# Reading a minibinder's interface with a Pseudonocardia protein

The surface this binder covers centres on a target helix bearing both hydrophobic and polar side chains, flanked by short strands and loops with exposed backbone. The target is a glyoxalase/fosfomycin resistance/dioxygenase domain-containing protein from Pseudonocardia, and its partner is a helical minibinder of 87 residues.

Target sequence: MTDEVGPTTVACGCCGEPRPAEDVSRLGLHPEIAVCGSCLHNMAGRVVARPAITPIFAVHDMAAAREFWTRAGLRVDEYSPEYAFVMHGEAEILHLDLRADLDPERNAAACYVHVADPVEWNRQWKEQGLPVSDVVIEPWGMVEFNVKDPSGNLIRMGRND

Starting binder: QTREEVIQRLKNEIAALSEDQKDKIFEKVLSEMKKDAGLNGPYLNYLKTLSYEEQKAIVLDFLSLVLAEYQANYGEVSVDDFLPLVN

A model of the two together, with the target as the first chain:
């Protein structure tokens, strides 16, 4: 029995770059046109017409930060030994900037990450041993939890309920 | 919701718009594509070979994919959330 595999790559109709066939979307009226996730993400930022904000977290230990976010189930893309991107799909959730002199106990940096299902994120992160709080419903209507990374950066994760 | 379900919902929302609203959205999306011709050049070159109505249909179909990508990364979106930006 043989497994027949289709083309390994297709050219993105927007950027022209070869992409794995499973990573492109096809237009319904013109399925010969492929569009890669990177181009879709770029256009999403343009057509929504909102400023995009990506937090930059200072981290005192890049290896510890990479381990934390990998355990969180996210991909960490290294730009340099001192700078990395934390990715969810094609979205840059935040950046990591090495600051070896950072004192984790004096770090007041925070961000709020909006997700559709904070309960499921909390469950998965607990299973991976991350030191997340329990999910609570806040008086102002948010369903959320929090966690600190090894450098003292606070991540609140939630949605309005 | 699967990605396919999200795309279909967004297609339905776009289809329910008036023709005037569809024209405005088409022109906005096309304008944004032209601002980054290096990233969108092959797609723009293909569109140039087509009639206005064919371009409109393709670009609105493309928009459903773009908004589904937005939803996958940033939370639920509808076409109504962004109509004020094109009106």
């Amino acid at each position: 029995m043989t497994d027949e595999v289709g083309p390994t790559t297709v050219a993105c109709g927007c950027c022209g770059e070869p992409r794995p066939a499973e990573d492109v979307s096809r237009l319904g009226l013109h399925p010969e046109i492929a569009v890669c996730g990177s181009c879709l993400h770029n256009m999403a930022g343009r057509v929504v017409a909102r400023p995009a904000i990506t937090p930059i977290f200072a981290v005192h230990d890049m290896a510890a930060a990479r381990e934390f976010w990998t355990r969180a189930g996210l991909r960490v893309d290294e730009y340099s030994p001192e700078y990395a991107f934390v990715m969810h799909g094609e979205a840059e959730i935040l950046h990591l900037d090495l600051r070896a002199d950072l004192d984790p106990e004096r770090n007041a940096a925070a961000c709020y990450v909006h997700v559709a299902d904070p309960v499921e994120w909390n469950r998965q992160w607990k299973e991976q041993g991350l030191p997340v709080s329990d999910v609570v419903i806040e008086p102002w209507g948010m369903v959320e939890f929090n966690v600190k990374d090894p450098s003292g950066n606070l991540i609140r994760m939630g949605r309005n309920d | 919701q699967t990605r396919e379900e999200v795309i279909q919902r967004l297609k339905n929302e776009i289809a329910a718009l008036s023709e005037d609203q569809k024209d405005k959205i088409f022109e906005k999306v096309l304008s944004e594509m032209k601002k980054d011709a290096g990233l969108n050049g092959p797609y723009l070159n293909y569109l140039k070979t087509l009639s206005y109505e064919e371009q409109k249909a393709i670009v609105l179909d493309f928009l459903s994919l773009v908004l589904a990508e937005y939803q996958a990364n940033y939370g639920e979106v509808s076409v109504d959330d962004f109509l004020p930006l094109v009106n």

However plausible they seem, all structures and outcomes here are computed, not measured. Each design edits the running best, initially the starting binder, and is compared with it. Target residues are always identified as such; all others belong to the binder.

## Binder helix 3 and the target's cysteines

Design 1 changes L to R at position 39, where leucine rests against target C39 and N42 and forms a backbone hydrogen bond with target C15. Is binding lost?

Prediction: No, it improves, and the edit is carried forward. Arginine keeps the packing and hydrogen-bonds to target S38, so its polar tip probably suits this polar patch.

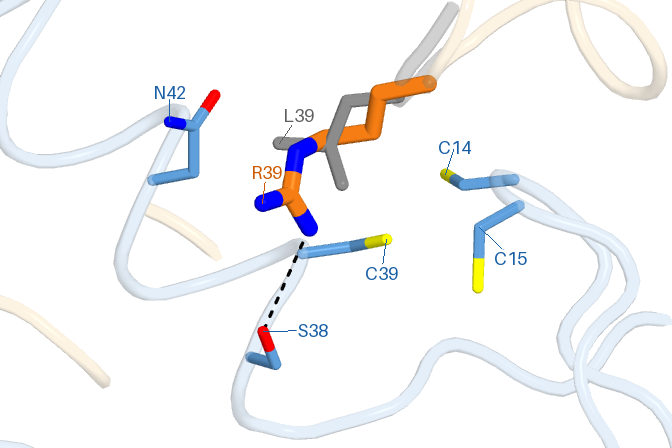
L to R at position 39, with the old side chain gray, the new one orange, and target residues including S38, C39 and N42 blue. Only one of the repeated predictions is pictured each time, with dashes for its possible hydrogen bonds; only those that persist from model to model count as bonds in the text.

Design 2 changes N to Y at position 40 and Y to F at position 46. N40 only grazes target C14 and M43, while Y46 lies against target I33. Would the pair be worth keeping?

Prediction: Yes, binding improves, and both edits stay. Y40 nestles among target C14, N42 and M43, hydrogen-bonding to that asparagine and the helix backbone, while F46 adds target H30. Fuller packing may explain the gain, though neither edit is tested alone.

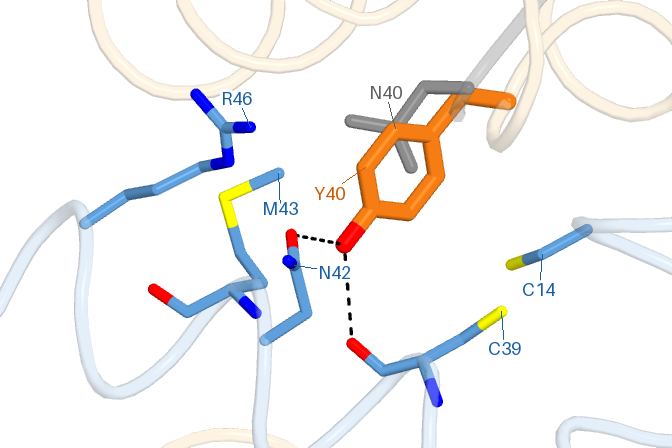
N to Y at position 40, beside target C14, N42 and M43.

## Binder helix 4 and its surroundings

Design 3 changes E to N at position 69, P to A at 84 and L to V at 85. E69 touches target L40 and H41, P84 has no lasting contact, and L85 touches target V47 and A49. Quick check: gain, loss, or wash?

Prediction: Loss. V85 no longer reaches target V47, N69 leaves target H41, and Y74 loses its hydrogen bond to that histidine. Together these changes may loosen the fit.

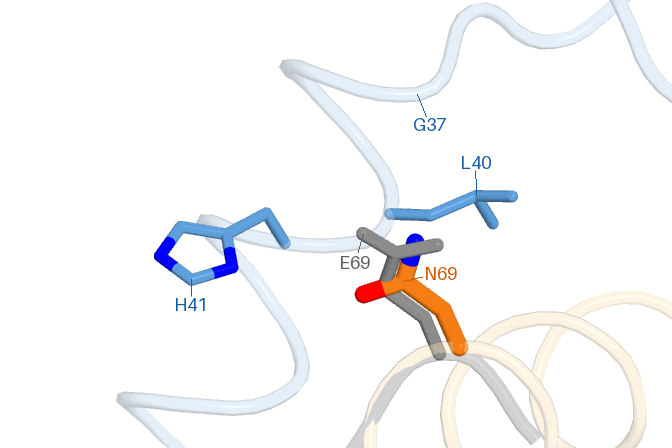
E to N at position 69, beside target L40 and H41.

Design 4 changes A to R at position 57, V to K at 66 and F to Q at 82. A57 brushes target L29, V66 sits against target M43 and A44, and F82 covers target V47. Suppose these edits are present: is the binder poorer?

Prediction: Yes, far poorer. No reliable bound arrangement emerges, so the new contacts are unknown. Charged or polar groups facing hydrophobic surface are a plausible cause.

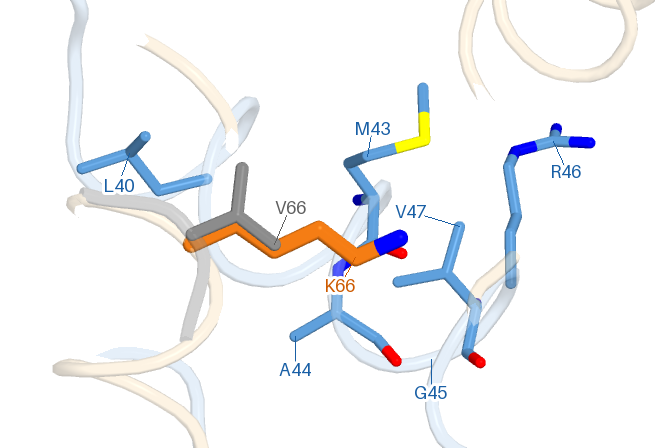
V to K at position 66, with the variant laid onto the earlier pose, near target M43 and A44.

Design 5 changes D to K at position 36 and Y to I at 70. D36 forms a salt bridge with target R46, and Y70 spans target A44, V48 and R50. What is your verdict: help, hindrance, or neither?

Prediction: A large hindrance. K36 lies against the similarly charged target R46, I70 reaches only target A44, and backbone bonds to target A49 and R50 disappear. Both charge reversal and lost coverage could contribute.

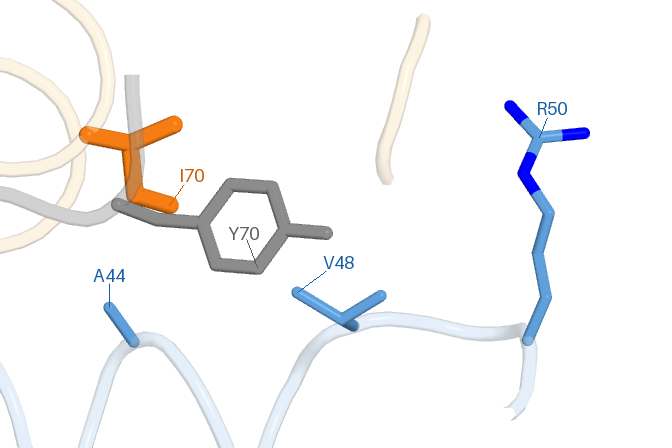
Y to I at position 70, beside target A44, V48 and R50.

Design 6 changes D to H at position 36, P to Y at 42 and L to Q at 65. D36 pairs with target R46, P42 touches target C14 and C15, and L65 fits among target S25, L27 and L40. Say we build this: gain, loss, or no real change?

Prediction: Loss. H36, Y42 and Q65 hydrogen-bond to target R46, C14 and R26, respectively. These bonds apparently fail to repay the lost salt bridge and leucine packing.

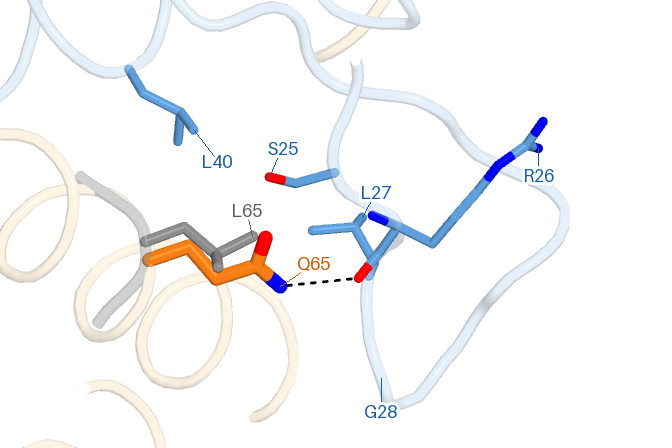
L to Q at position 65, beside target R26, L27 and L40.

Design 7 changes D to N at position 61, L to W at 65 and D to M at 81. D61 hydrogen-bonds to the backbone of target G28 and L29, L65 contacts target S25, L27 and L40, and D81 shares a backbone bond with target A49. Is binding lost?

Prediction: Yes, it declines sharply. Those hydrogen bonds vanish, and W65 misses target L40. Asparagine may suit the loop's backbone less well than charged aspartate, and tryptophan may be too bulky.

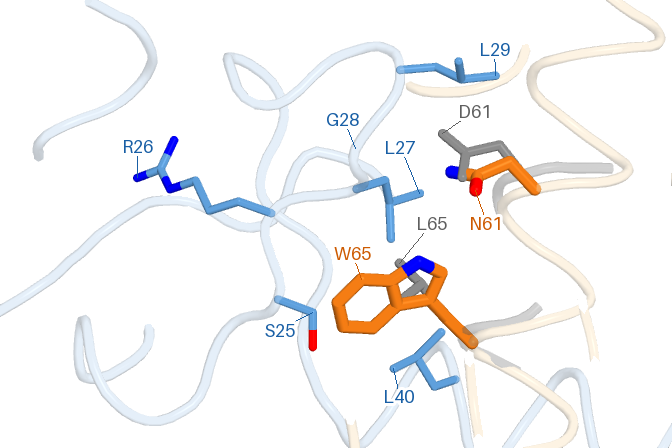
L to W at position 65 and D to N at 61, near target L27, G28, L29 and L40.

Design 8 changes D to W at position 36, E to Q at 69 and L to V at 85. D36 pairs with target R46, E69 touches target L40 and H41, and L85 touches target V47 and A49. Would these edits be worth adopting?

Prediction: No, binding declines. Q69 bonds to target E90's backbone, but W36 cannot form a salt bridge and V85 loses steady contact. As in design 3, a shorter residue at 85 and the loss of Y74's bond to target H41 are possible causes.

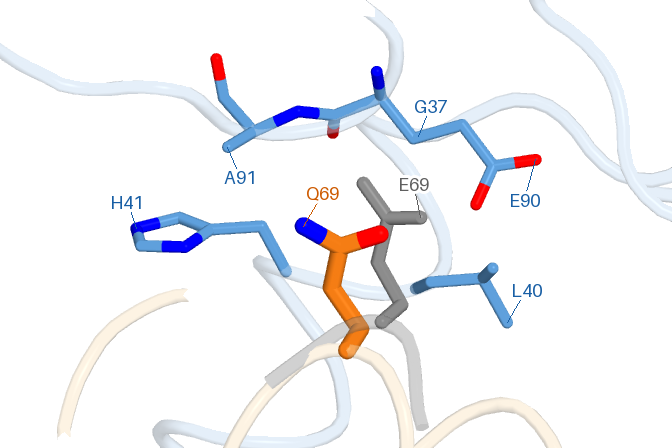
E to Q at position 69, beside target L40, H41 and E90.

## The target's loops

Design 9 changes R to L at position 39 and D to M at 61. R39 hydrogen-bonds to target S38, and D61 to the backbone of target G28 and L29. A quick check: gain, loss, or wash?

Prediction: A large loss. L39 still packs and M61 skims the loop, but neither side chain can make those bonds. Design 1 already favors arginine at 39, and removing the aspartate probably adds to the cost.

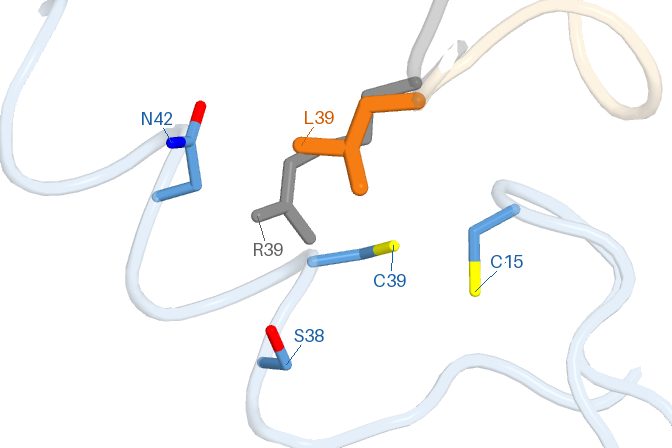
R to L at position 39, beside target C15, S38 and N42.

Design 10 changes A to M at position 57 and N to Y at 73. A57 brushes target L29, and N73 touches target A91. Suppose both edits are made: does binding suffer?

Prediction: No, it is about as good as before, and design 2 remains the running best. M57 settles against target L29 and Y73 adds target H41, but lost packing by F46 and Y74 may offset this.

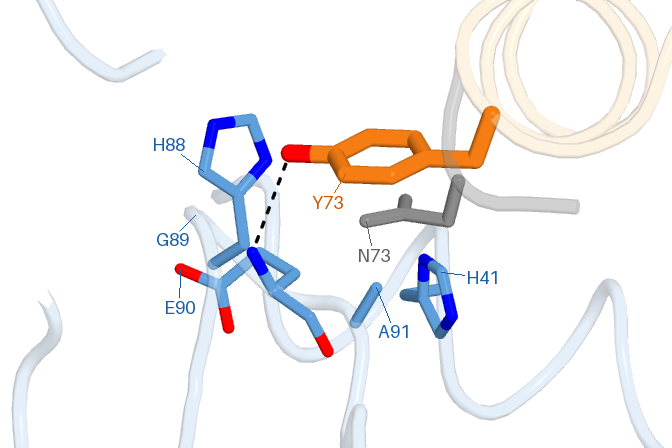
N to Y at position 73, beside target H41 and A91.

Design 11 changes Y to F at position 43, F to V at 82 and P to A at 84. Y43 contacts target G13, C14 and L27, F82 covers target V47, and P84 has no steady partner. Your verdict: help, hindrance, or neither?

Prediction: A help, and all three edits are carried forward. F43 keeps its contacts and adds a backbone hydrogen bond with target C14, while V82 and A84 only graze the target. Dropping the hydroxyl may seat helix 3 better, but no single edit can claim the gain.

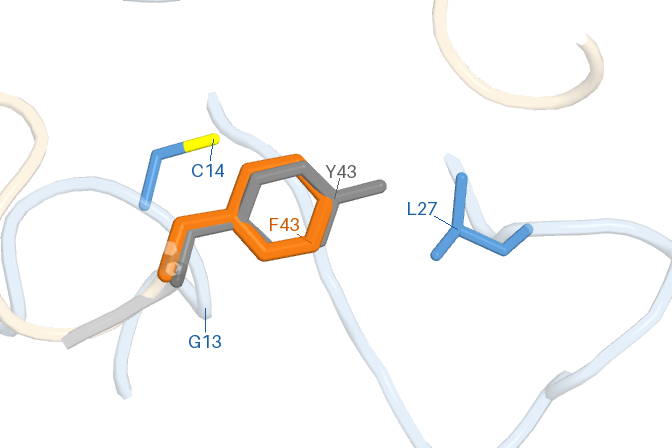
Y to F at position 43, beside target G13, C14 and L27.

## The target helix and its flanks

Design 12 changes E to D at position 69, where glutamate lies against target L40 and H41. Say we make this edit: gain, loss, or no real change?

Prediction: No real change, so E69 stays. D69 retains target L40 but not H41, suggesting that this position's contact with the histidine is dispensable.

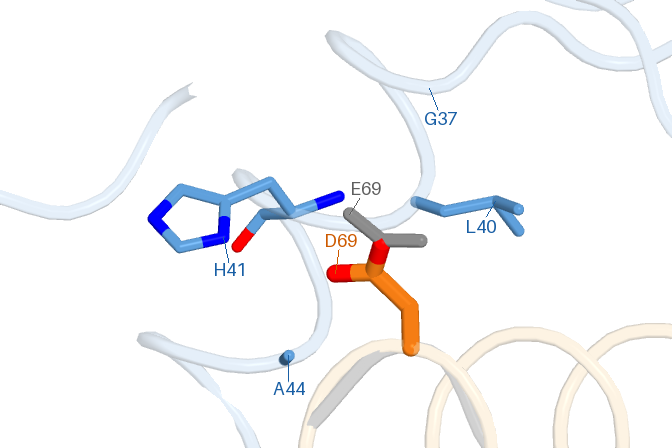
E to D at position 69, near target L40 and H41, with the old binder laid onto the new pose.

Design 13 changes V to Y at position 29 in helix 2, where valine touches target M43. Is binding lost?

Prediction: Yes, it falls steeply. Y29 keeps target M43 and adds target V47, so the contacts do not explain the result. The larger ring may crowd its surroundings.

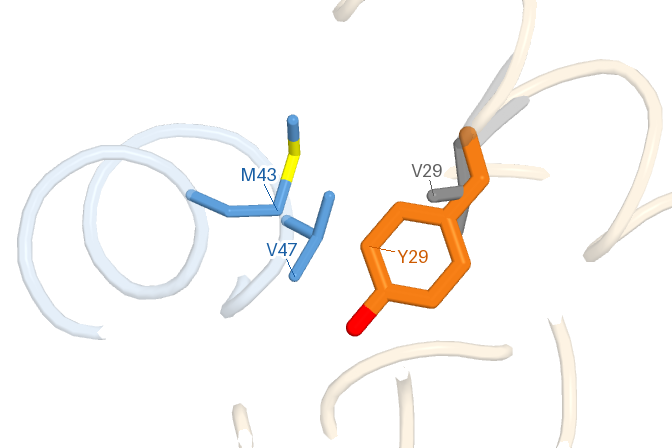
V to Y at position 29, near target M43 and V47, with the old binder laid onto the new pose.

Design 14 changes I to S at position 58 and N to S at 73. I58 leans on target H30, while N73 now only brushes target H41. Are these edits worth keeping?

Prediction: Not especially; binding barely changes, and neither is kept. Both serines make only glancing contact. F46 now reaches target H30, perhaps compensating.

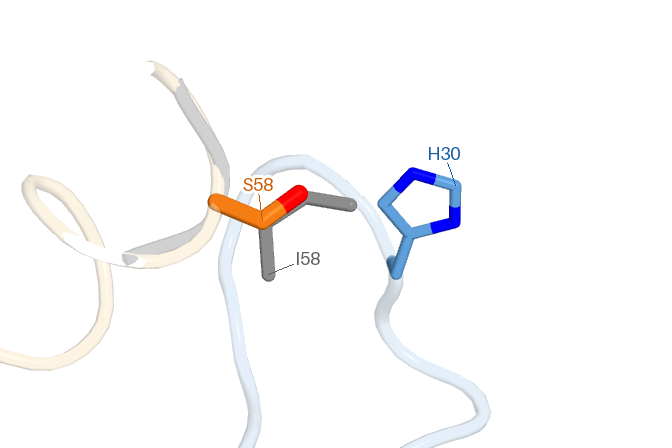
I to S at position 58, near target H30, with the old binder laid onto the new pose.

Design 15 changes R to L at position 39, Y to E at 40 and Y to R at 70. R39 and Y40 pack and hydrogen-bond around target C39 and N42, and Y70 covers target A44 and V48. Another check: gain, loss, or wash?

Prediction: Loss. L39 and E40 make no lasting contact. R70 keeps the packing and bonds to target R50's backbone, but sits near its positive charge. Lost helix 3 contacts and repulsion may both matter.

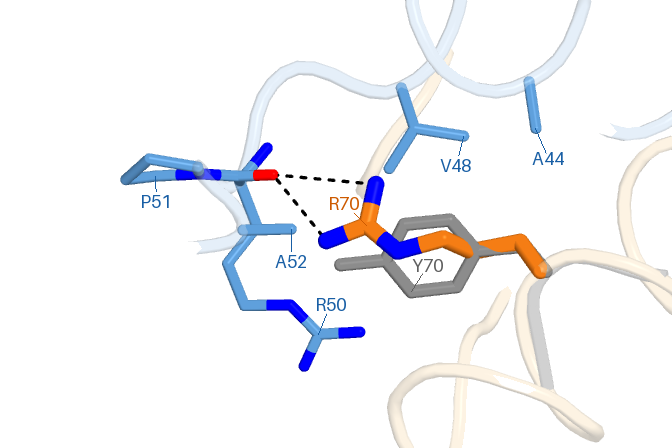
Y to R at position 70, near target A44, V48 and R50, with the old binder laid onto the new pose.

Design 16 changes F to I at position 62 and E to R at 69. F62 sits among target C14, L27, V35, L40 and M43, and E69 touches target L40 and H41. Suppose both edits are present: is the binder poorer?

Prediction: Yes, poorer. I62 reaches only target L27. R69 gains a salt bridge with target E92, but the loss of central hydrophobic packing probably outweighs it.

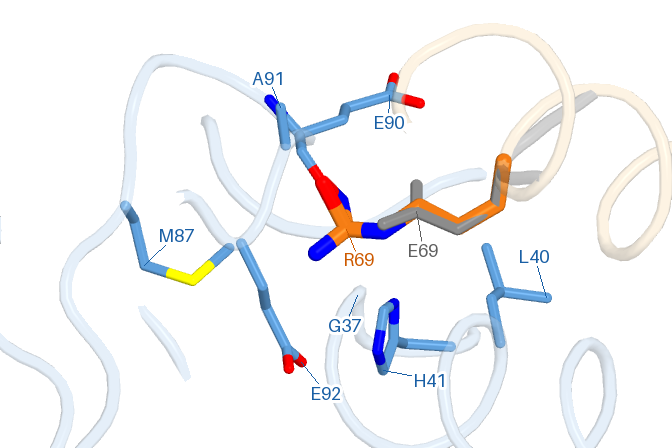
E to R at position 69, near target L40, H41, E90 and E92, with the old binder laid onto the new pose.

Design 17 changes A to S at position 57 and V to M at 82. The old residues lightly touch target L29 and V47, respectively. How would you judge the pair: help, hindrance, or neither?

Prediction: Neither, really, so the running best stands. S57 hydrogen-bonds to target H30 and M82 rests on target V47, gains perhaps cancelled by lost backbone bonds from helix 3.

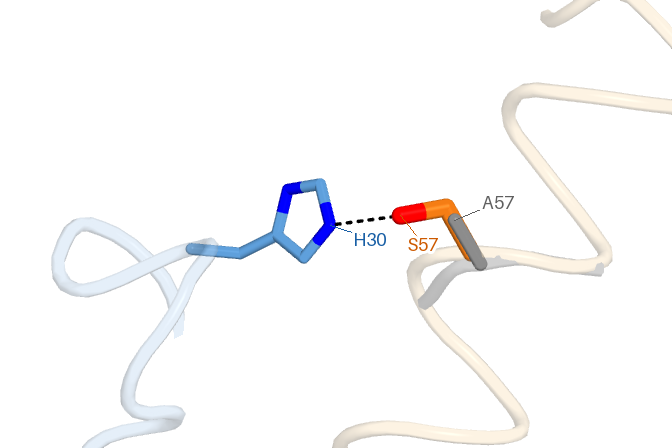
A to S at position 57, near target H30, with the old binder laid onto the new pose.

## The whole interface

The overall best is design 11, predicted to bind far better than the start, with a confidently modelled interface. It carries R39, Y40, F43, F46, V82 and A84.

Final binder: QTREEVIQRLKNEIAALSEDQKDKIFEKVLSEMKKDAGRYGPFLNFLKTLSYEEQKAIVLDFLSLVLAEYQANYGEVSVDDVLALVN

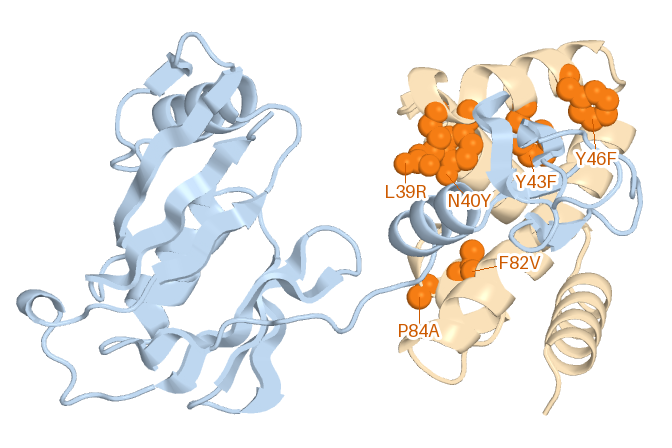
The final complex, with the target pale blue, the binder pale orange and side chains that differ from the start as orange spheres.

On helix 3, the predictions favor combining packing with hydrogen bonds: arginine at 39 beside target S38, tyrosine at 40 against the target helix, and phenylalanines at 43 and 46. Only the arginine's benefit is isolated.

Elsewhere, the grouped edits suggest keeping D61 against the target's loop backbone, aromatic F62 and Y70 with aliphatic L65 and V66 over the hydrophobic surface, D36 opposite target R46, and L85 beside target V47 and A49. Positions 57, 58 and 73 appear to tolerate some variation, and 69 accepts either acid.

The predictions argue against tyrosine in place of compact V29 and, less directly, against polar side chains in the hydrophobic centre or positive charges near target R46 and R50. They tend to favor added contacts when the central packing and polar anchors stay in place.